User: The target is CsgH, a curli-like amyloid fiber formation chaperone from Agrobacterium: MVPFFLNALFADGAIAQSSDIYLGTVTDERVTRCGILVNADDMIRIEPFLEGRKDLQGRVVLDLIKDSAAGKSQSRQASGFANGAAGKILASTGRPSDVTVVLTATDRSGKALCEMRRSMKFDAAPTKI

The starting design is a 68-residue minibinder: SENPTEADQRAIDALLDLLGAMRKAGASKEARKAVRALIRSYASKYKNFYVYYQDDDGDDVPITPPLA

Folding the sequences together gives this model.
């Protein structure tokens, strides 16, 4: 047993620093919070989340717009979800770049649950000599 | 499968950067078309993944087919 005791004291802080949380706008009372988790390592990794009623089902669409010295590109991923856990979507893109995320979550009838548009700027990854 | 692996997204991201650099360097239309075909081959394996590039006019143009 070698749990790092210092990590236990700062578990929230240390774990939170490994991924940043960006909150979206909740648009339905069945949702408690929603947004994206962002990890900026050699690649930028973005994962949507939606928390709320356990029986909630629907669809999440994530657009990732990357603007860099090489130009502009975009990807879109869509997935079904249940229980508000971070879904099957994990979007990745490179750096340095300006990244815009558009998140839309809807229930099975098409009612809005979560909306987000967030722009982020990422410098070049730290060089490991 | 339905959603792309991180490995394929990394490959596509590098190829999209290459495509942009080629356009700025004045690479031939044939060479750029070949790079777009490579991106499509990586992306078309996935039902719920769509990739777009910006053309010379600034329009977002799909590389992958539209969702059927």
């Amino acid at each position: 047993m070698v749990p790092f005791f210092l990590n236990a004291l700062f578990a929230d802080g240390a774990i939170a620093q490994s991924s940043d949380i960006y909150l979206g706008t909740v648009t339905d009372e069945r949702v408690t919070r929603c947004g994206i988790l962002v990890n900026a390592d050699d690649m930028i990794r973005i994962e949507p989340f939606l928390e709320g009623r356990k029986d909630l089902q629907g669809r999440v669409v994530l657009d990732l717009i990357k603007d860099s010295a090489a130009g502009k590109s975009q990807s879109r991923q869509a997935s079904g979800f249940a229980n508000g856990a971070a879904g099957k979507i994990l979007a990745s893109t490179g750096r340095p770049s300006d990244v815009t995320v558009v998140l839309t979550a809807t229930d099975r009838s098409g009612k809005a649950l979560c909306e987000m548009r967030r722009s982020m700027k990422f410098d070049a990854a730290p060089t490991k000599i | 499968s339905e959603n792309p692996t991180e490995a394929d997204q990394r490959a596509i991201d590098a190829l999209l950067d290459l495509l942009g650099a080629m356009r700025k360097a004045g690479a031939s239309k044939e060479a750029r078309k070949a790079v777009r075909a490579l991106i499509r081959s990586y992306a078309s394996k996935y039902k719920n993944f769509y990739v777009y590039y910006q053309d010379d006019d600034g329009d977002d143009v799909p590389i992958t087919p539209p969702l059927a």

Where does it sit?

Model: The binder's first strand pairs with the target strand from K72 to A78. Its first helix lies across the target's L90 to G94 and reaches D42, M43, R45 and K66. All structures and binding effects here are computed, not measured.

User: Assume F to Y at position 49 were introduced. This binder strand residue rests on the target's S75 and Q77. Is binding predicted to drop?

Model: No, it's predicted to rise, and this variant becomes the baseline for comparison. Y49 touches the same residues, so contacts don't explain the gain, though a hydroxyl may suit these polar neighbors.

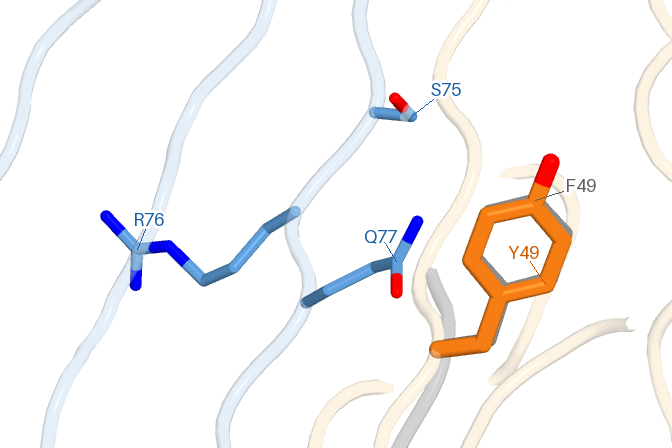
F to Y at position 49 beside target S75, R76 and Q77, with the old side chain gray, the new one orange and target residues blue. In every panel, a dashed line is a polar contact in that particular model; the description keeps to bonds found in a majority of the models.

User: Is the variant with L to N at position 16 and Y to T at position 49 a stronger binder? L16 touches target S73, and Y49 touches S75 and Q77.

Model: No, it's predicted to be much weaker. No reliable pose emerges. Losing two bulky side chains may strip away packing, but neither mutation can be singled out.

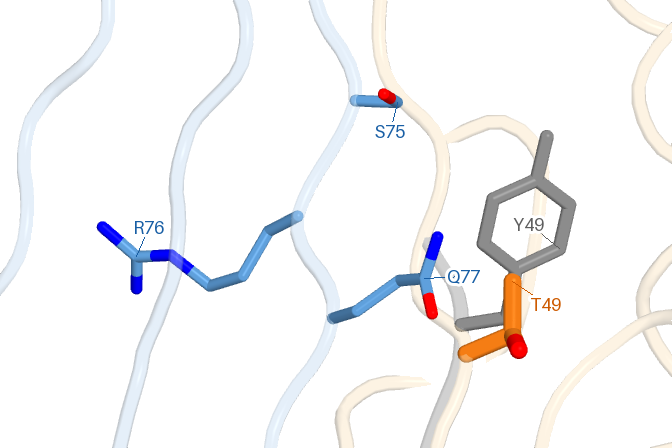
Y to T at position 49, with target S75, R76 and Q77.

User: Do D to S at position 13 and Y to S at position 50 improve binding? D13 touches target M43, hydrogen-bonds to T93 and G94, and salt-bridges K66. Y50 lies against R76, pairing with its backbone.

Model: Yes, a predicted improvement, and the new baseline. S13 only grazes the target, and S50 pairs with Q74, so the strand register slips by two residues. Binder L16 moves from target S73 to A70. Smaller side chains may permit a better overall fit, though their contributions can't be separated.

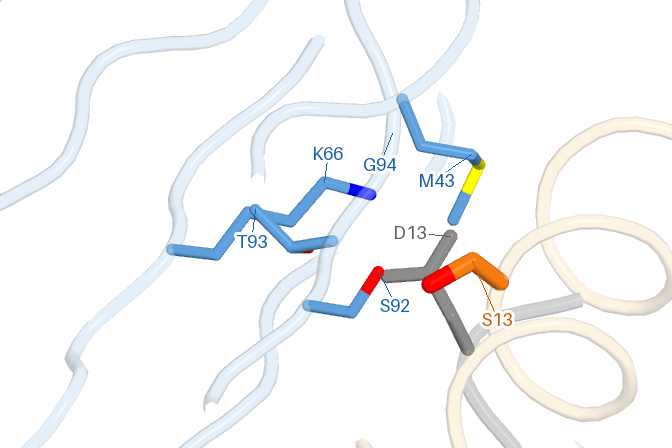
D to S at position 13, with target M43, K66, S92, T93 and G94.

User: What are Y to F at position 52 and D to E at position 60 likely to do? Y52 pairs with and rests on target K72, while D60 sits near the like-charged D67.

Model: Likely diminish binding. F52 pairs with target Q74, as in the starting register, and E60 just brushes Q74. That reversal may be the cost.

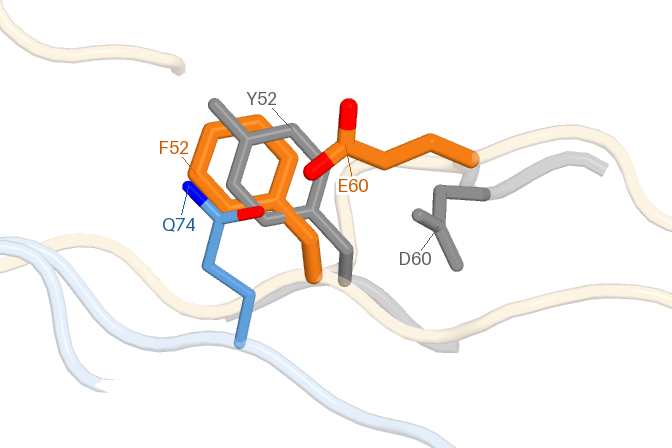
Y to F at position 52 and D to E at position 60 near target Q74, with the old binder overlaid on the new pose.

User: Assume D to N at position 17 and Q to K at position 54. D17 skims target K66, A70 and R95, and Q54 skims A69 to G71. Is binding predicted to drop?

Model: No, it's predicted to rise, and both join the baseline. N17 hydrogen-bonds to the backbone of target R95, K54 settles against A69 and G71, and binder S13 gains a bond to G94's backbone. Firmer contact with both target loops plausibly explains the gain.

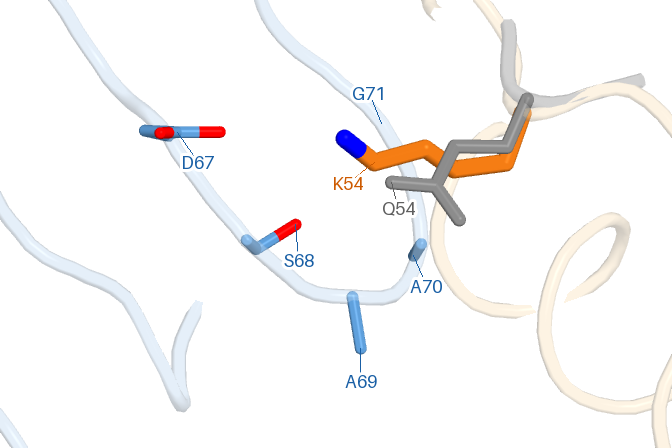
Q to K at position 54, with target D67 through G71.

User: Does Q to E at position 9 with R to G at position 10 make a stronger binder? Q9 hydrogen-bonds to target Q77 and the L90 and S92 backbones. R10 salt-bridges D42 and leans on M43.

Model: No, a much weaker one is predicted. E9 only rests on target S92, and G10 hardly reaches M43. The lost hydrogen bonds and salt bridge probably matter, and glycine may loosen the helix.

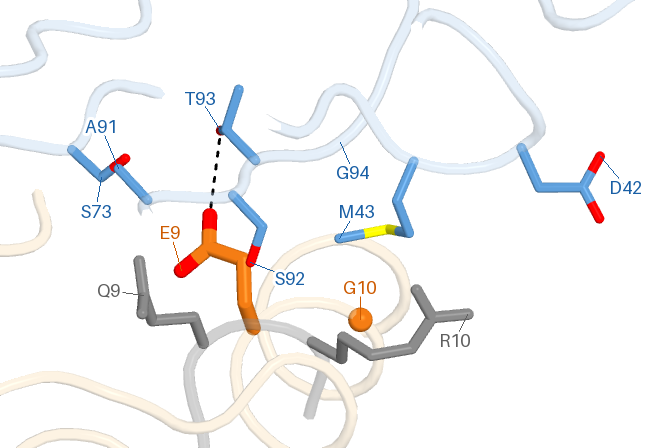
Q to E at position 9 and R to G at position 10, with target D42, M43 and A91 through G94.

User: Are N to E at position 3 and Q to M at position 9 an improvement? N3 touches target Q77 and bonds to A78's backbone, while Q9 bonds to Q77, L90 and S92.

Model: No, a predicted regression. E3 still touches target Q77 and M9 touches S92, but the hydrogen bonds vanish. Methionine has roughly glutamine's length without its amide, so shape alone seems insufficient.

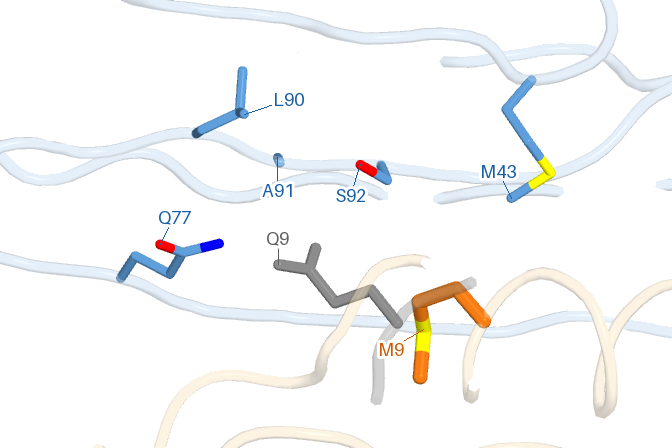
Q to M at position 9, with target M43, Q77 and L90 through S92.

User: What are N to S at position 17 and K to F at position 54 likely to do? N17 bonds to target R95's backbone, and K54 lies against A69 and G71.

Model: Likely diminish binding sharply. S17 only grazes target A70, while F54 pairs with K72 and covers K72 to Q74. The pose shifts, and the added aromatic packing apparently can't replace the loop contacts.

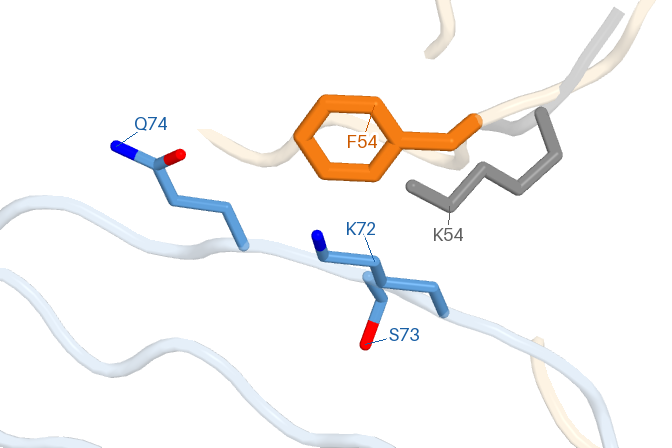
K to F at position 54, with target K72, S73 and Q74.

User: Assume Y to L at position 49, which now touches target S75, along with K to F at position 54, beside A69 and G71. Is binding predicted to drop?

Model: Yes, steeply. L49 moves to target Q77, F54 pairs with K72, and binder S50 pairs with R76. This return to the starting register may be responsible.

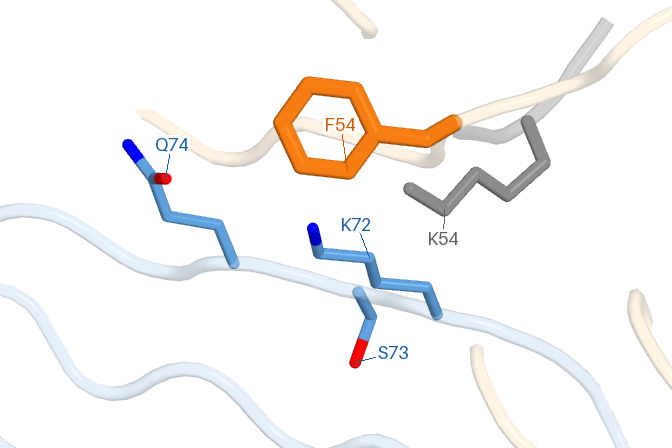
K to F at position 54, overlaid across poses, with target K72 through Q74.

User: Is the variant with only K to S at position 54, the contact for target A69 and G71, a stronger binder?

Model: No, it's predicted to be far weaker. S54 also pairs with target K72 in a shifted pose. This isolates position 54 and suggests that a long, flexible side chain helps hold the baseline register.

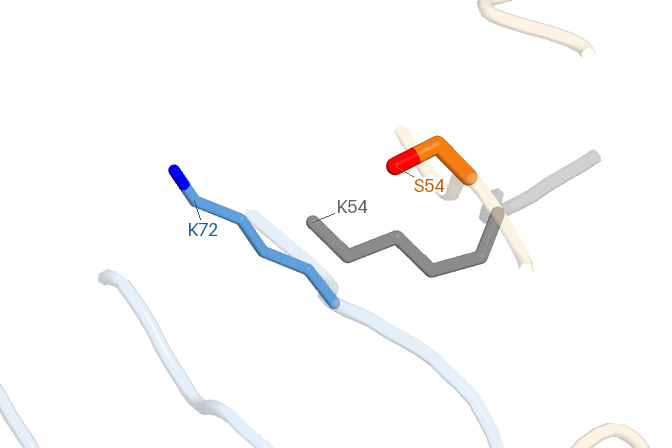
K to S at position 54, with target K72.

User: Does Q to P at position 9 improve binding? Q9 bonds to target Q77, L90 and S92 and also touches A91.

Model: No, a large predicted regression. P9 makes no lasting contact, and neighboring binder residues N3, P4 and E6 lose interactions too. Proline lacks the side-chain amide and may distort the helix.

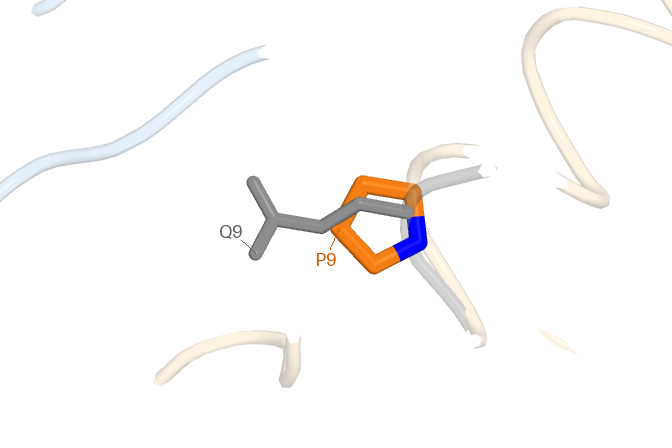
Q to P at position 9, with no target residue near enough to draw.

User: What are N to D at position 3 and Y to T at position 52 likely to do? N3 contacts target Q77 and A78, and Y52 pairs with and rests on K72.

Model: Likely diminish binding. D3 loses the bond to target A78, perhaps because a carboxylate can't donate hydrogen bonds. T52 keeps the pairing and adds a bond to K72's backbone, but loses the ring's packing. Either could be costly.

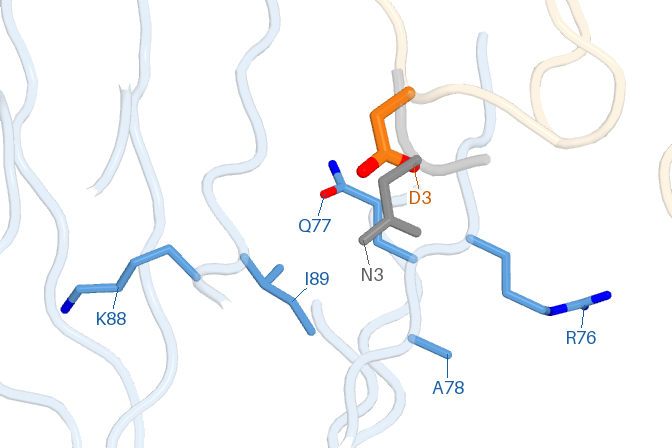
N to D at position 3, with target R76, Q77, A78, K88 and I89.

User: Assume Q to K at position 9, replacing the amide that bonds to target Q77, L90 and S92. Is binding predicted to drop?

Model: Yes, by a lot. K9 hydrogen-bonds only to target S92, and binder E6 loses its salt bridge to R45. Lysine can only donate hydrogen bonds, whereas glutamine also accepts them, which may be what this site needs.

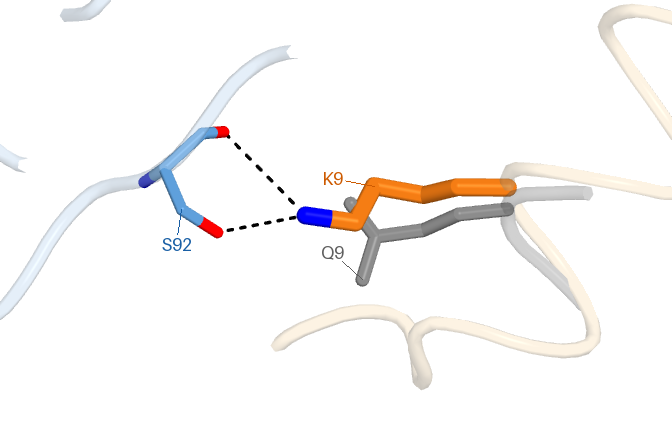
Q to K at position 9, with target S92.

User: Is the variant with L to D at position 16 a stronger binder? L16 rests on target A70 and G71.

Model: No, it's predicted to be much weaker. D16 forms a salt bridge with target K66, but the pose shifts and binder N17 loses its bond to R95. A charge pair seems a poor trade for nonpolar packing here.

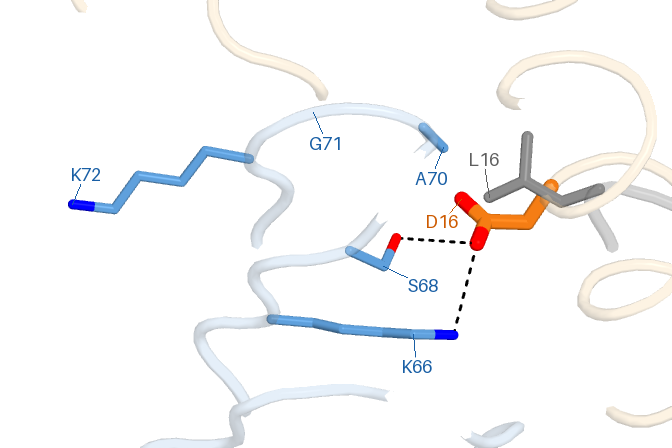
L to D at position 16, with target K66, S68, A70, G71 and K72.

User: Do Q to E at position 9 and S to A at position 50 improve binding? Q9 bonds to target Q77, L90 and S92, and S50 pairs with Q74.

Model: No, a predicted regression. A50 keeps its backbone pairing, while E9 merely touches target S92. The missing amide is the likelier cause, though it isn't tested alone here.

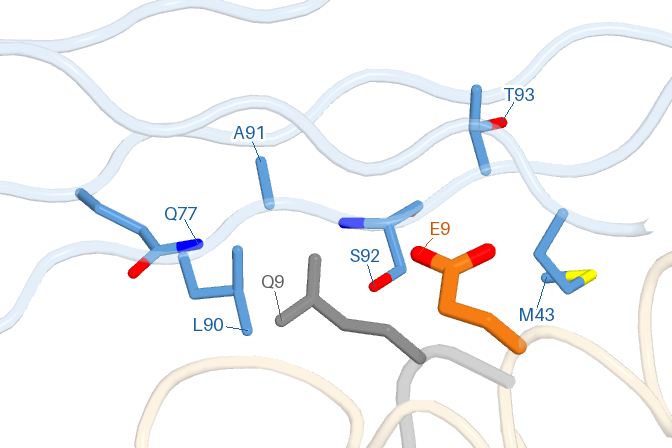
Q to E at position 9, with target M43, Q77 and L90 through T93.

User: What are E to P at position 6 and Q to R at position 9 likely to do? E6 salt-bridges target R45 and touches L90, and Q9 bonds to Q77, L90 and S92.

Model: Likely diminish binding greatly. P6 has no stable contact, R9 just skims target S75, and binder R10 loses its salt bridge to D42. This end of the helix appears to lose its anchors.

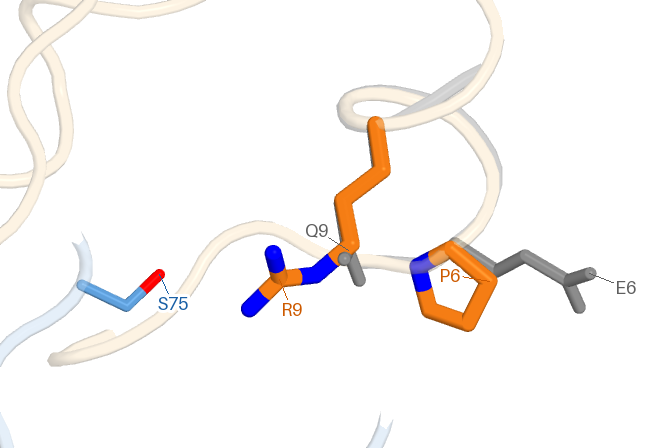
Q to R at position 9 and E to P at position 6, with target S75.

User: Which design comes out best?

Model: The baseline carrying S13, N17, Y49, S50 and K54. It has a confidently modelled interface and is predicted to bind far better than the start: SENPTEADQRAISALLNLLGAMRKAGASKEARKAVRALIRSYASKYKNYSVYYKDDDGDDVPITPPLA

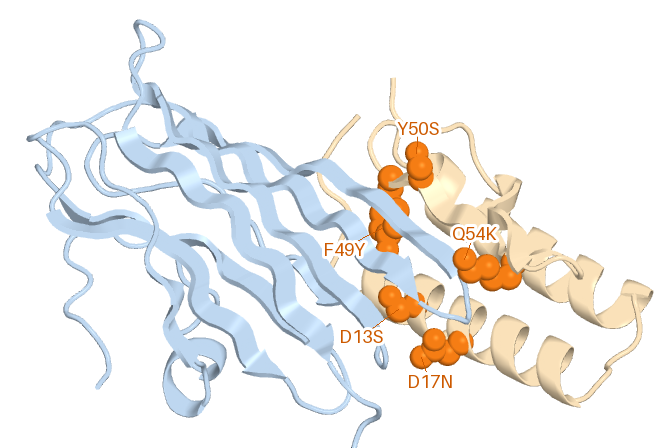
The final complex, with the target pale blue, the binder pale orange and the changed side chains as orange spheres.

User: So what does this target want from a binder?

Model: On the helix, the predictions favor glutamine at position 9, linking target Q77, L90 and S92. Every variant replacing it fares worse. They also favor nonpolar L16 against target A70 and G71. With less certainty, since these change only in pairs, they favor small S13, amides at 3 and 17, and E6 and R10 opposite target R45 and D42.

On the strand, they favor binder N48, S50 and Y52 pairing with target R76, Q74 and K72, with tyrosine at 49 and lysine at 54 against the A69 to G71 loop. They disfavor proline or charge at 9, aspartate at 16, serine and probably phenylalanine at 54, and mutations that return the strand to its starting register.